Biochemist: How does a small protein grip a helical surface where greasy side chains sit among asparagines, whose amides need hydrogen bonds once water is displaced? That is the problem posed by this HEPN domain-containing protein from Aestuariivivens.

The target is: MKNQSTQLFEKAFKNLTEANKELYRPEEDIIAYSICKNSQMAIMNFLKGYLSKRGVNPDAYKTIDQLFDKCKTLNKNFEKIDLSNLNCTNHEMDSRYCHEVSKINTCFATANNLYAFLKDEKELTS

The starting 72-residue minibinder is: SKKKKAKKLVKALKLKLDNFQAQFNFQAGLAEDEDFPSFEDLFDSIVNDNPILAEQYKFIKKDLKKLEKLLS

Backbone model:
Amino acid sequence: MKNQSTQLFEKAFKNLTEANKELYRPEEDIIAYSICKNSQMAIMNFLKGYLSKRGVNPDAYKTIDQLFDKCKTLNKNFEKIDLSNLNCTNHEMDSRYCHEVSKINTCFATANNLYAFLKDEKELTS
Amino acid sequence: SKKKKAKKLVKALKLKLDNFQAQFNFQAGLAEDEDFPSFEDLFDSIVNDNPILAEQYKFIKKDLKKLEKLLS
């Protein structure tokens, strides 16, 4: 049975992979909403995974901003990640305020940079 | 038409390349203090060890091959 941190990281990577395929696959129209939604889910699940790995209950935090702020208190190197260009970081994912799809590249790039950061920090290996 | 298809493909390819470059640069910045014998070794370290970037690079190459075929 996999622990919570591993399950969250695997879910985040699956979200990132789906967004990557939709953004990069040849000869197909881009589904902007799906790419941004999967990217935001990846960000959320990567941050939750990190908190879980550090013994912090990720369910205590409801927004990307809340999760990220807590991660920064545990590891200030998270400051390398720039969330300033994302919408909806201060709202729950299901909020009616999270409907902007014009920032496909920013959504995805942030998720991918977070993945690269966690990988470089050796956090994604068991 | 081939011309219309080629223009659409160039536009998509520019977007994919800009994104790939930005993400490559971010990851290269994480490795900035490490020694690499050449740029080729740096590129291989970053792209081949990151399955997300490896897939992007593969799709970019496929788009380039299709563009060559449209222009041949």
């Amino acid at each position: 049975m996999k622990n919570q941190s591993t399950q969250l990281f695997e879910k985040a990577f699956k979200n990132l992979t789906e967004a990557n395929k939709e953004l990069y696959r040849p000869e197909e129209d881009i589904i902007a909403y799906s790419i941004c939604k999967n990217s935001q889910m990846a960000i959320m699940n990567f941050l939750k995974g990190y908190l879980s790995k550090r013994g912090v209950n990720p369910d205590a935090y409801k927004t990307i901003d809340q999760l990220f702020d807590k991660c920064k208190t545990l590891n200030k190197n998270f400051e390398k990640i720039d969330l300033s260009n994302l919408n909806c970081t201060n709202h729950e994912m299901d909020s009616r305020y999270c409907h902007e799809v014009s920032k496909i590249n920013t959504c995805f790039a942030t998720a991918n940079n977070l993945y690269a950061f966690l990988k470089d920090e050796k956090e994604l290996t068991s | 038409s081939k011309k219309k298809k080629a223009k659409k493909l160039v536009k998509a390819l520019k977007l994919k390349l800009d994104n790939f470059q930005a993400q490559f640069n971010f990851q290269a910045g994480l490795a900035e203090d490490e020694d690499f014998p050449s740029f080729e070794d740096l590129f291989d370290s970053i792209v081949n060890d990151n399955p997300i970037l490896a897939e992007q690079y593969k799709f970019i190459k496929k788009d380039l091959k299709k563009l060559e075929k449209l222009l041949s």

Structural biologist: Every structure and outcome here is predicted, and none is measured.

Biochemist: What does Q56N do, in the binder's third helix?

Structural biologist: It scores far below the start. The shorter amide keeps its hydrogen bond to target N20 but loses the one to target Y24, and binder I52 lets go of target N20 and Y115.

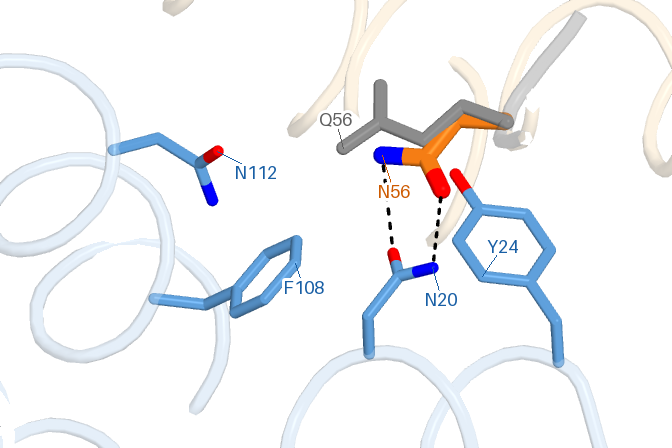
Q56N near target N20 and Y24, with the old side chain gray, the new one orange and target residues blue. In every panel, a dashed line is a polar contact in that particular model; the discussion ignores those that don't recur across predictions.

Biochemist: Back on the start, what about N19L in helix 1 with I52F in helix 3?

Structural biologist: The modelled interaction gets stronger, making this the running best. Leucine trades a hydrogen bond to target N105 for broader packing on target L23, N105, F108 and A109. Phenylalanine reaches target T17 and F108 while still covering F13, L16 and Y115. Extra nonpolar burial probably helps, though either mutation could be responsible.

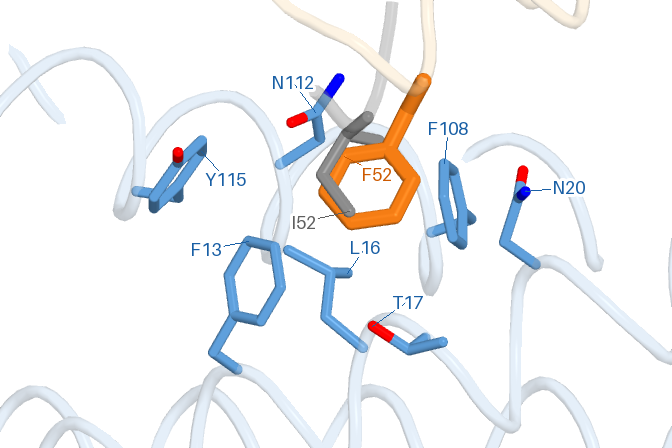
I52F among target F13, L16, T17, F108 and Y115.

Biochemist: And adding L19W and Q23M, both in helix 1?

Structural biologist: That pair is computed to be very unfavorable. Tryptophan loses leucine's contacts with target F108 and A109. Methionine touches both, but gives up glutamine's hydrogen bond to target N112.

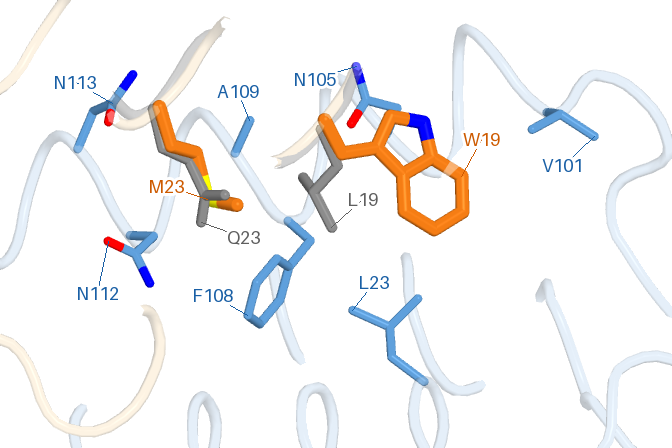
L19W and Q23M near target N105, F108, A109 and N112.

Biochemist: How does A22Q fare in that helix?

Structural biologist: It scores above the running best and is kept. Alanine only grazes target N113, whereas glutamine rests against target A109, with a backbone hydrogen bond to N113. Binder D18 also gains a hydrogen bond to target N105. The longer side chain seems to fill unused space.

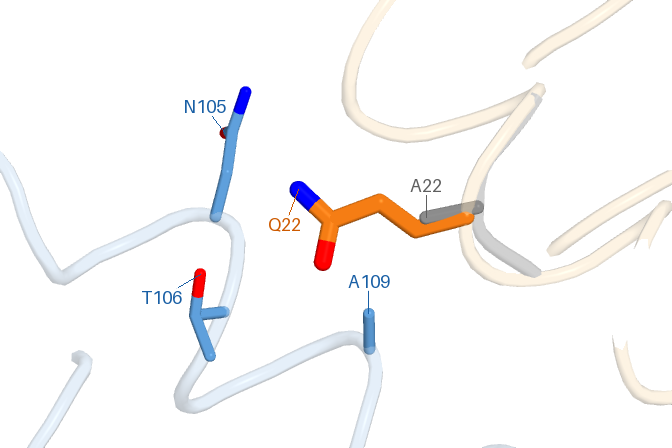
A22Q beside target N105, T106 and A109.

Biochemist: Farther along helix 1, what about F26G with L30I?

Structural biologist: The modelled interaction weakens. Glycine removes the ring lying against target K80, I81, N113 and F117, and generally destabilizes helices. Isoleucine keeps target F117 and D120 but loses A116.

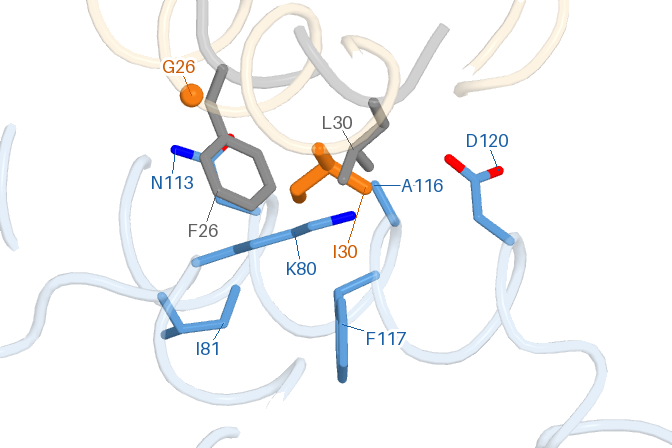
F26G and L30I with target K80, I81, A116 and F117.

Biochemist: What happens with D49N in helix 2, plus F52Q?

Structural biologist: They score far below the running best, and the binder sits differently. Neutral asparagine loses the salt bridge to target K119, while glutamine leaves the ring's largely nonpolar patch and merely brushes target K14. Either loss might explain the move.

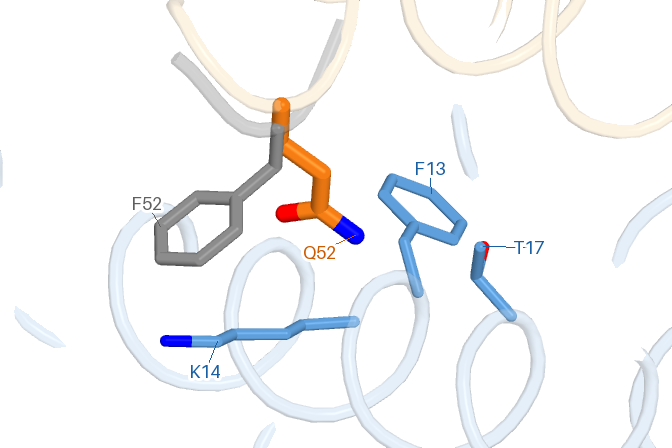
F52Q near target F13, K14 and T17, with the old binder laid onto the new pose.

Biochemist: And Q23M with F26Y?

Structural biologist: The modelled interaction gets much weaker. Tyrosine keeps most of the ring's contacts and hydrogen-bonds to the backbone of target K80. But methionine again forfeits the bond to target N112, and binder Q27 loses its bond to target N113, perhaps leaving those amides poorly satisfied.

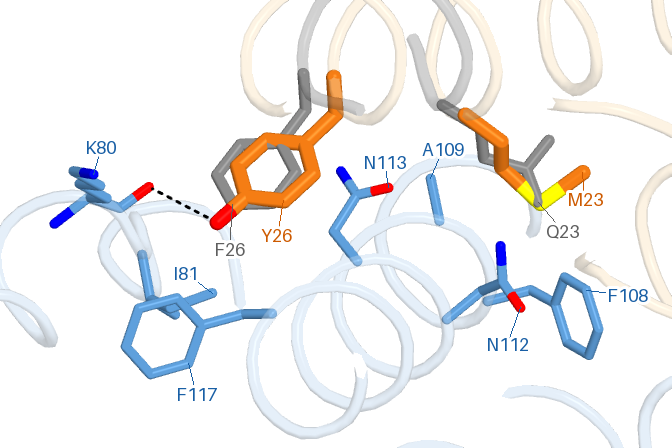
Q23M and F26Y near target K80, N112, N113 and F117.

Biochemist: What does L15F do, earlier in helix 1?

Structural biologist: It scores about level, so leucine stays. The backbone hydrogen bond to target N105 persists, and new packing against target L23 and N105 brings no evident benefit.

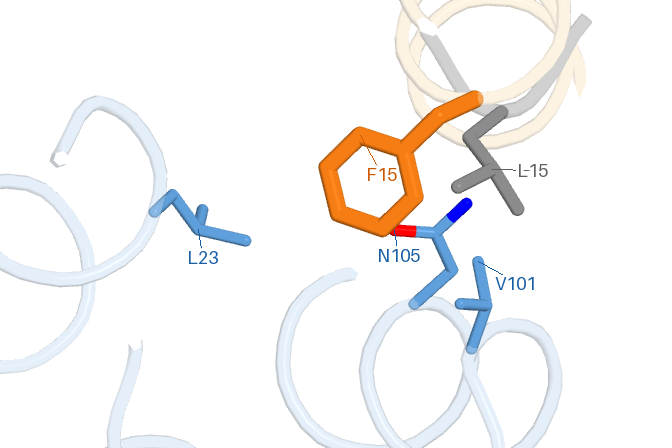
L15F beside target L23, V101 and N105.

Biochemist: How about a round pairing Q22T with Q23M?

Structural biologist: It is computed to be unfavorable. Threonine still touches target A109, but the backbone bond to target N113 goes, as do the hydrogen bonds from binder Q23 and Q27. Methionine's added packing apparently doesn't compensate.

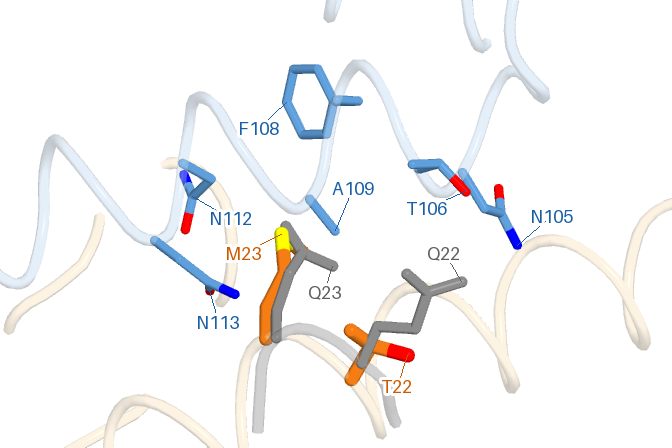
Q22T and Q23M with target F108, A109, N112 and N113.

Biochemist: And F26D alone?

Structural biologist: That scores far below the running best. Aspartate hydrogen-bonds to target N113 but abandons target K80, I81 and F117. This single mutation suggests the patch needs a broad nonpolar face, which a small charged group cannot supply.

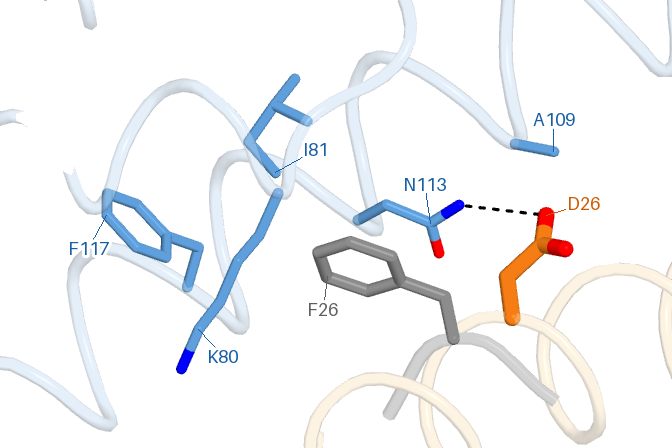
F26D near target K80, I81, N113 and F117.

Biochemist: What of Q22Y with F52S?

Structural biologist: The combination is computed to be very unfavorable. The binder can't be placed reliably, so there are no new contacts to interpret. Losing the ring at binder position 52 is a plausible cause, but tyrosine's bulk could matter too.

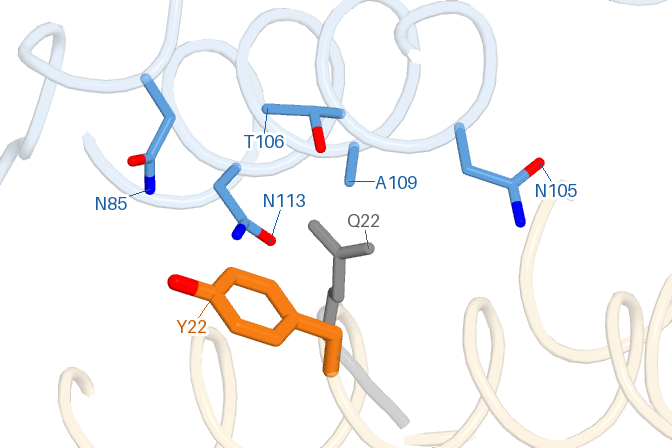
Q22Y near target T106, A109 and N113, with the variant laid onto the earlier design's pose.

Biochemist: Suppose K16R in helix 1 comes together with Q56N?

Structural biologist: The modelled interaction gets stronger, and both carry forward. Arginine lies against target Y24, which lysine only skims, and asparagine hydrogen-bonds to that tyrosine where glutamine now only packs. Binder F52 also regains target Y115, a contact lost with A22Q. Q56N alone scores far below the start, so either arginine outweighs it or its effect depends on the surrounding residues.

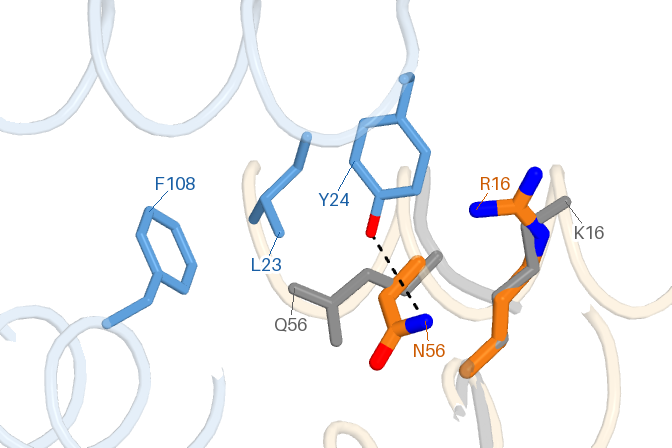
K16R and Q56N around target L23, Y24 and F108.

Biochemist: On that design, what does L19F do?

Structural biologist: It scores far below the running best. The ring keeps target F108 and A109 and exchanges N105 for N112, while binder Q22 loses its bonds to target T106 and N113. The extra bulk may displace that neighbor.

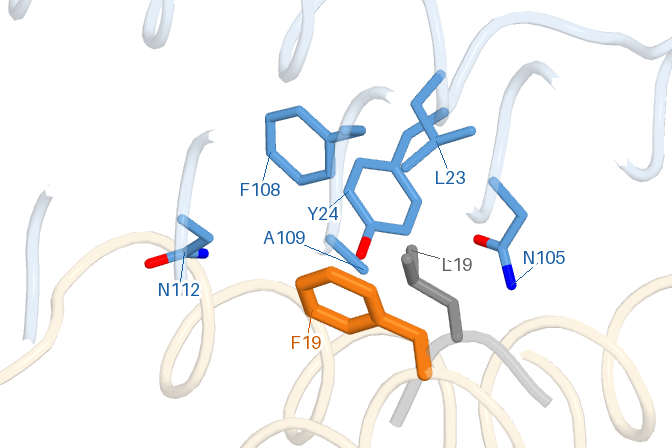
L19F near target N105, F108, A109 and N112.

Biochemist: And Q22D with Q23L?

Structural biologist: The modelled interaction becomes much weaker, with the binder docked another way. The glutamines' hydrogen bonds to target T106, N112 and N113 disappear. Aspartate instead pairs with target K119 and leucine meets target E10 and F13, apparently a poor exchange.

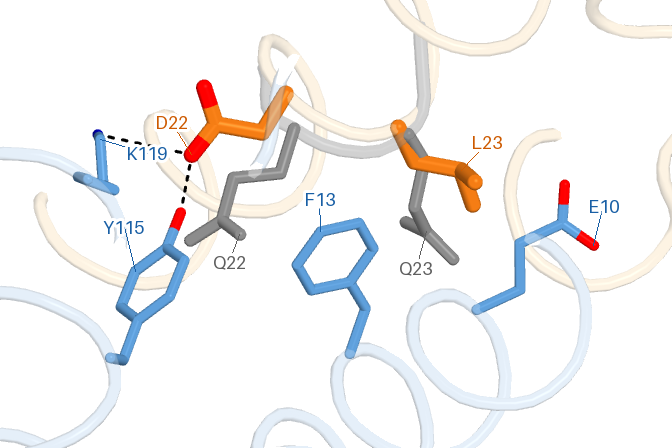
Q22D and Q23L near target E10, F13, Y115 and K119, with the old binder laid onto the new pose.

Biochemist: What about D18N and L30Y, both in helix 1?

Structural biologist: Together they are computed to be very unfavorable. Asparagine preserves the hydrogen bond to target N105, but tyrosine loses target A116, and binder Q23 and Q27 lose their bonds to target N112 and N113. The larger ring may nudge the helix, though the lost charge could also contribute.

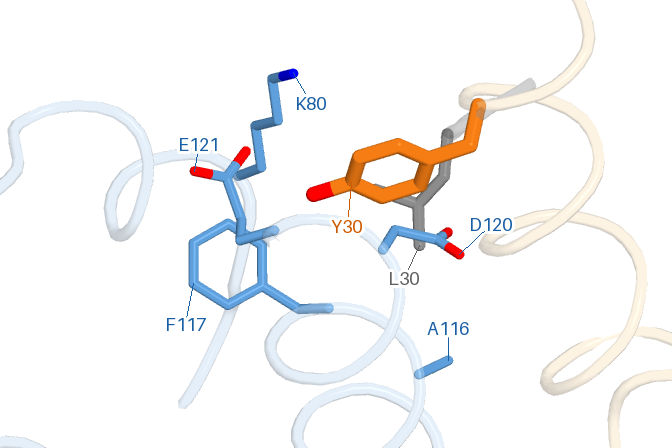
L30Y beside target A116, F117 and D120.

Biochemist: How do D18G and F52Y fare?

Structural biologist: They score about the same as the running best and aren't kept. Glycine drops the hydrogen bond to target N105. Tyrosine holds most of the ring's patch, losing target F13 and hydrogen-bonding to target T17. Both mutations may be neutral, or they may cancel.

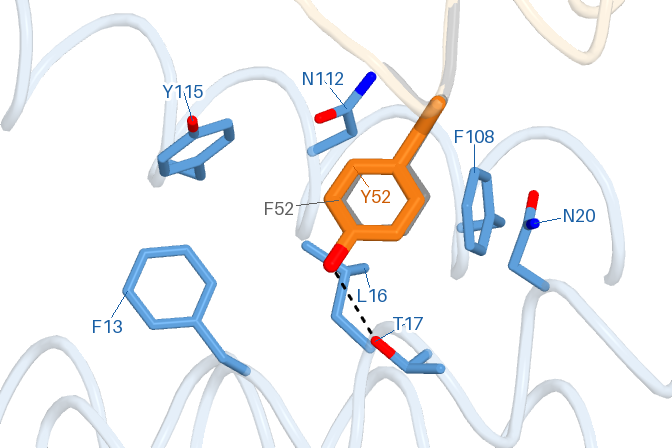
F52Y among target F13, L16, T17, F108 and Y115.

Biochemist: And L15Q with F52W?

Structural biologist: This round scores below the running best. Glutamine loses leucine's packing against target V101, and tryptophan, despite its size, loses target T17 while reaching nothing new. The cost can't be assigned to either alone.

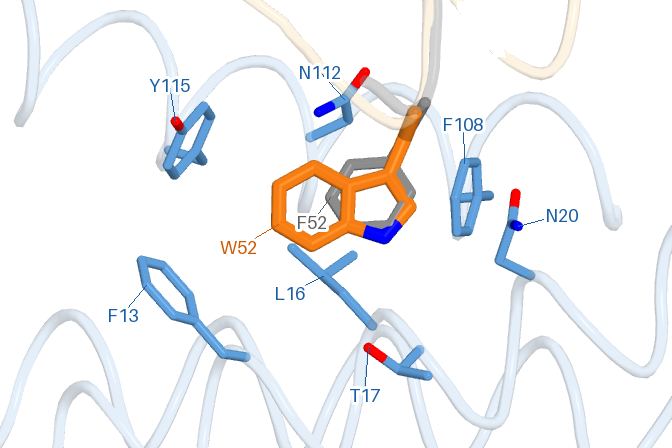
F52W among target F13, L16, T17, F108 and Y115.

Biochemist: What about Q22N, with F59I in helix 3?

Structural biologist: The modelled interaction gets much weaker. Asparagine still reaches target A109 and N113 but no longer T106, and binder Q23 and Q27 lose their hydrogen bonds. Isoleucine still touches target Y24, though it offers no aromatic face.

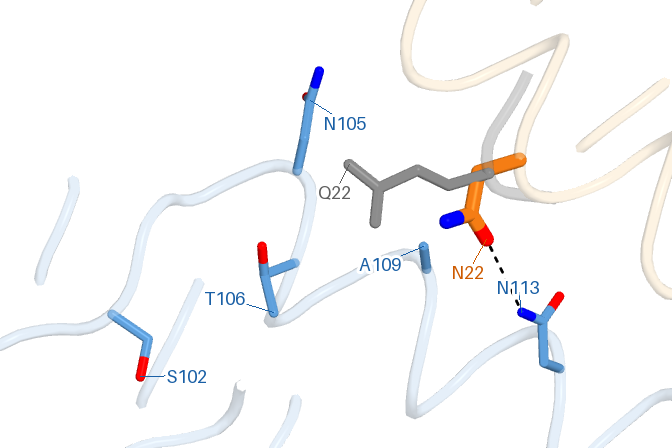
Q22N near target T106, A109 and N113.

Biochemist: Which design comes out best overall?

Structural biologist: The one carrying K16R, N19L, A22Q, I52F and Q56N. It scores far above the start, and its interface is confidently predicted.

Its sequence is: SKKKKAKKLVKALKLRLDLFQQQFNFQAGLAEDEDFPSFEDLFDSIVNDNPFLAENYKFIKKDLKKLEKLLS

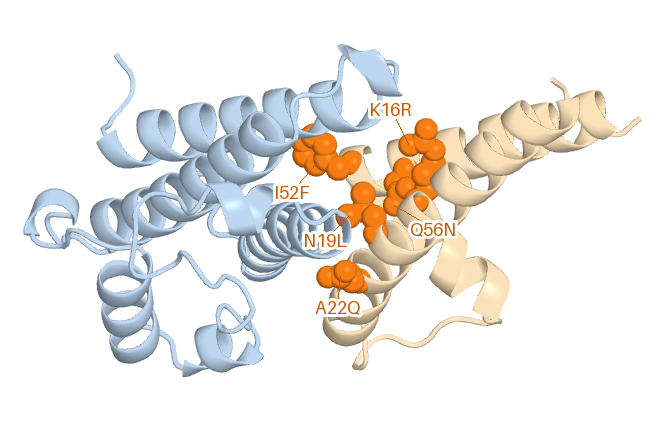
The whole final complex, with the target pale blue, the binder pale orange and side chains that differ from the start as orange spheres.

Biochemist: So what does this target want from a binder?

Structural biologist: The predictions favor nonpolar anchors of the proper size. Binder F52 covers target F13, L16, F108 and Y115, and tyrosine appears tolerable there. Binder F26 covers target I81 and F117. Leucine suits binder position 19, against target F108 and A109, and position 30, against target A116 and F117.

Between the anchors, they favor glutamines at binder positions 22, 23 and 27, hydrogen-bonding with target T106, N112 and N113. At the edges, binder R16, N56 and F59 gather around target Y24, and binder D49 pairs with target K119.

They argue against stripping the ring from binder position 26 or putting one at 19. With less certainty, because those mutations come in pairs, they also disfavor small or flexible polar residues at 52, shorter side chains at 22, and trading the amide at 23 for a greasy group.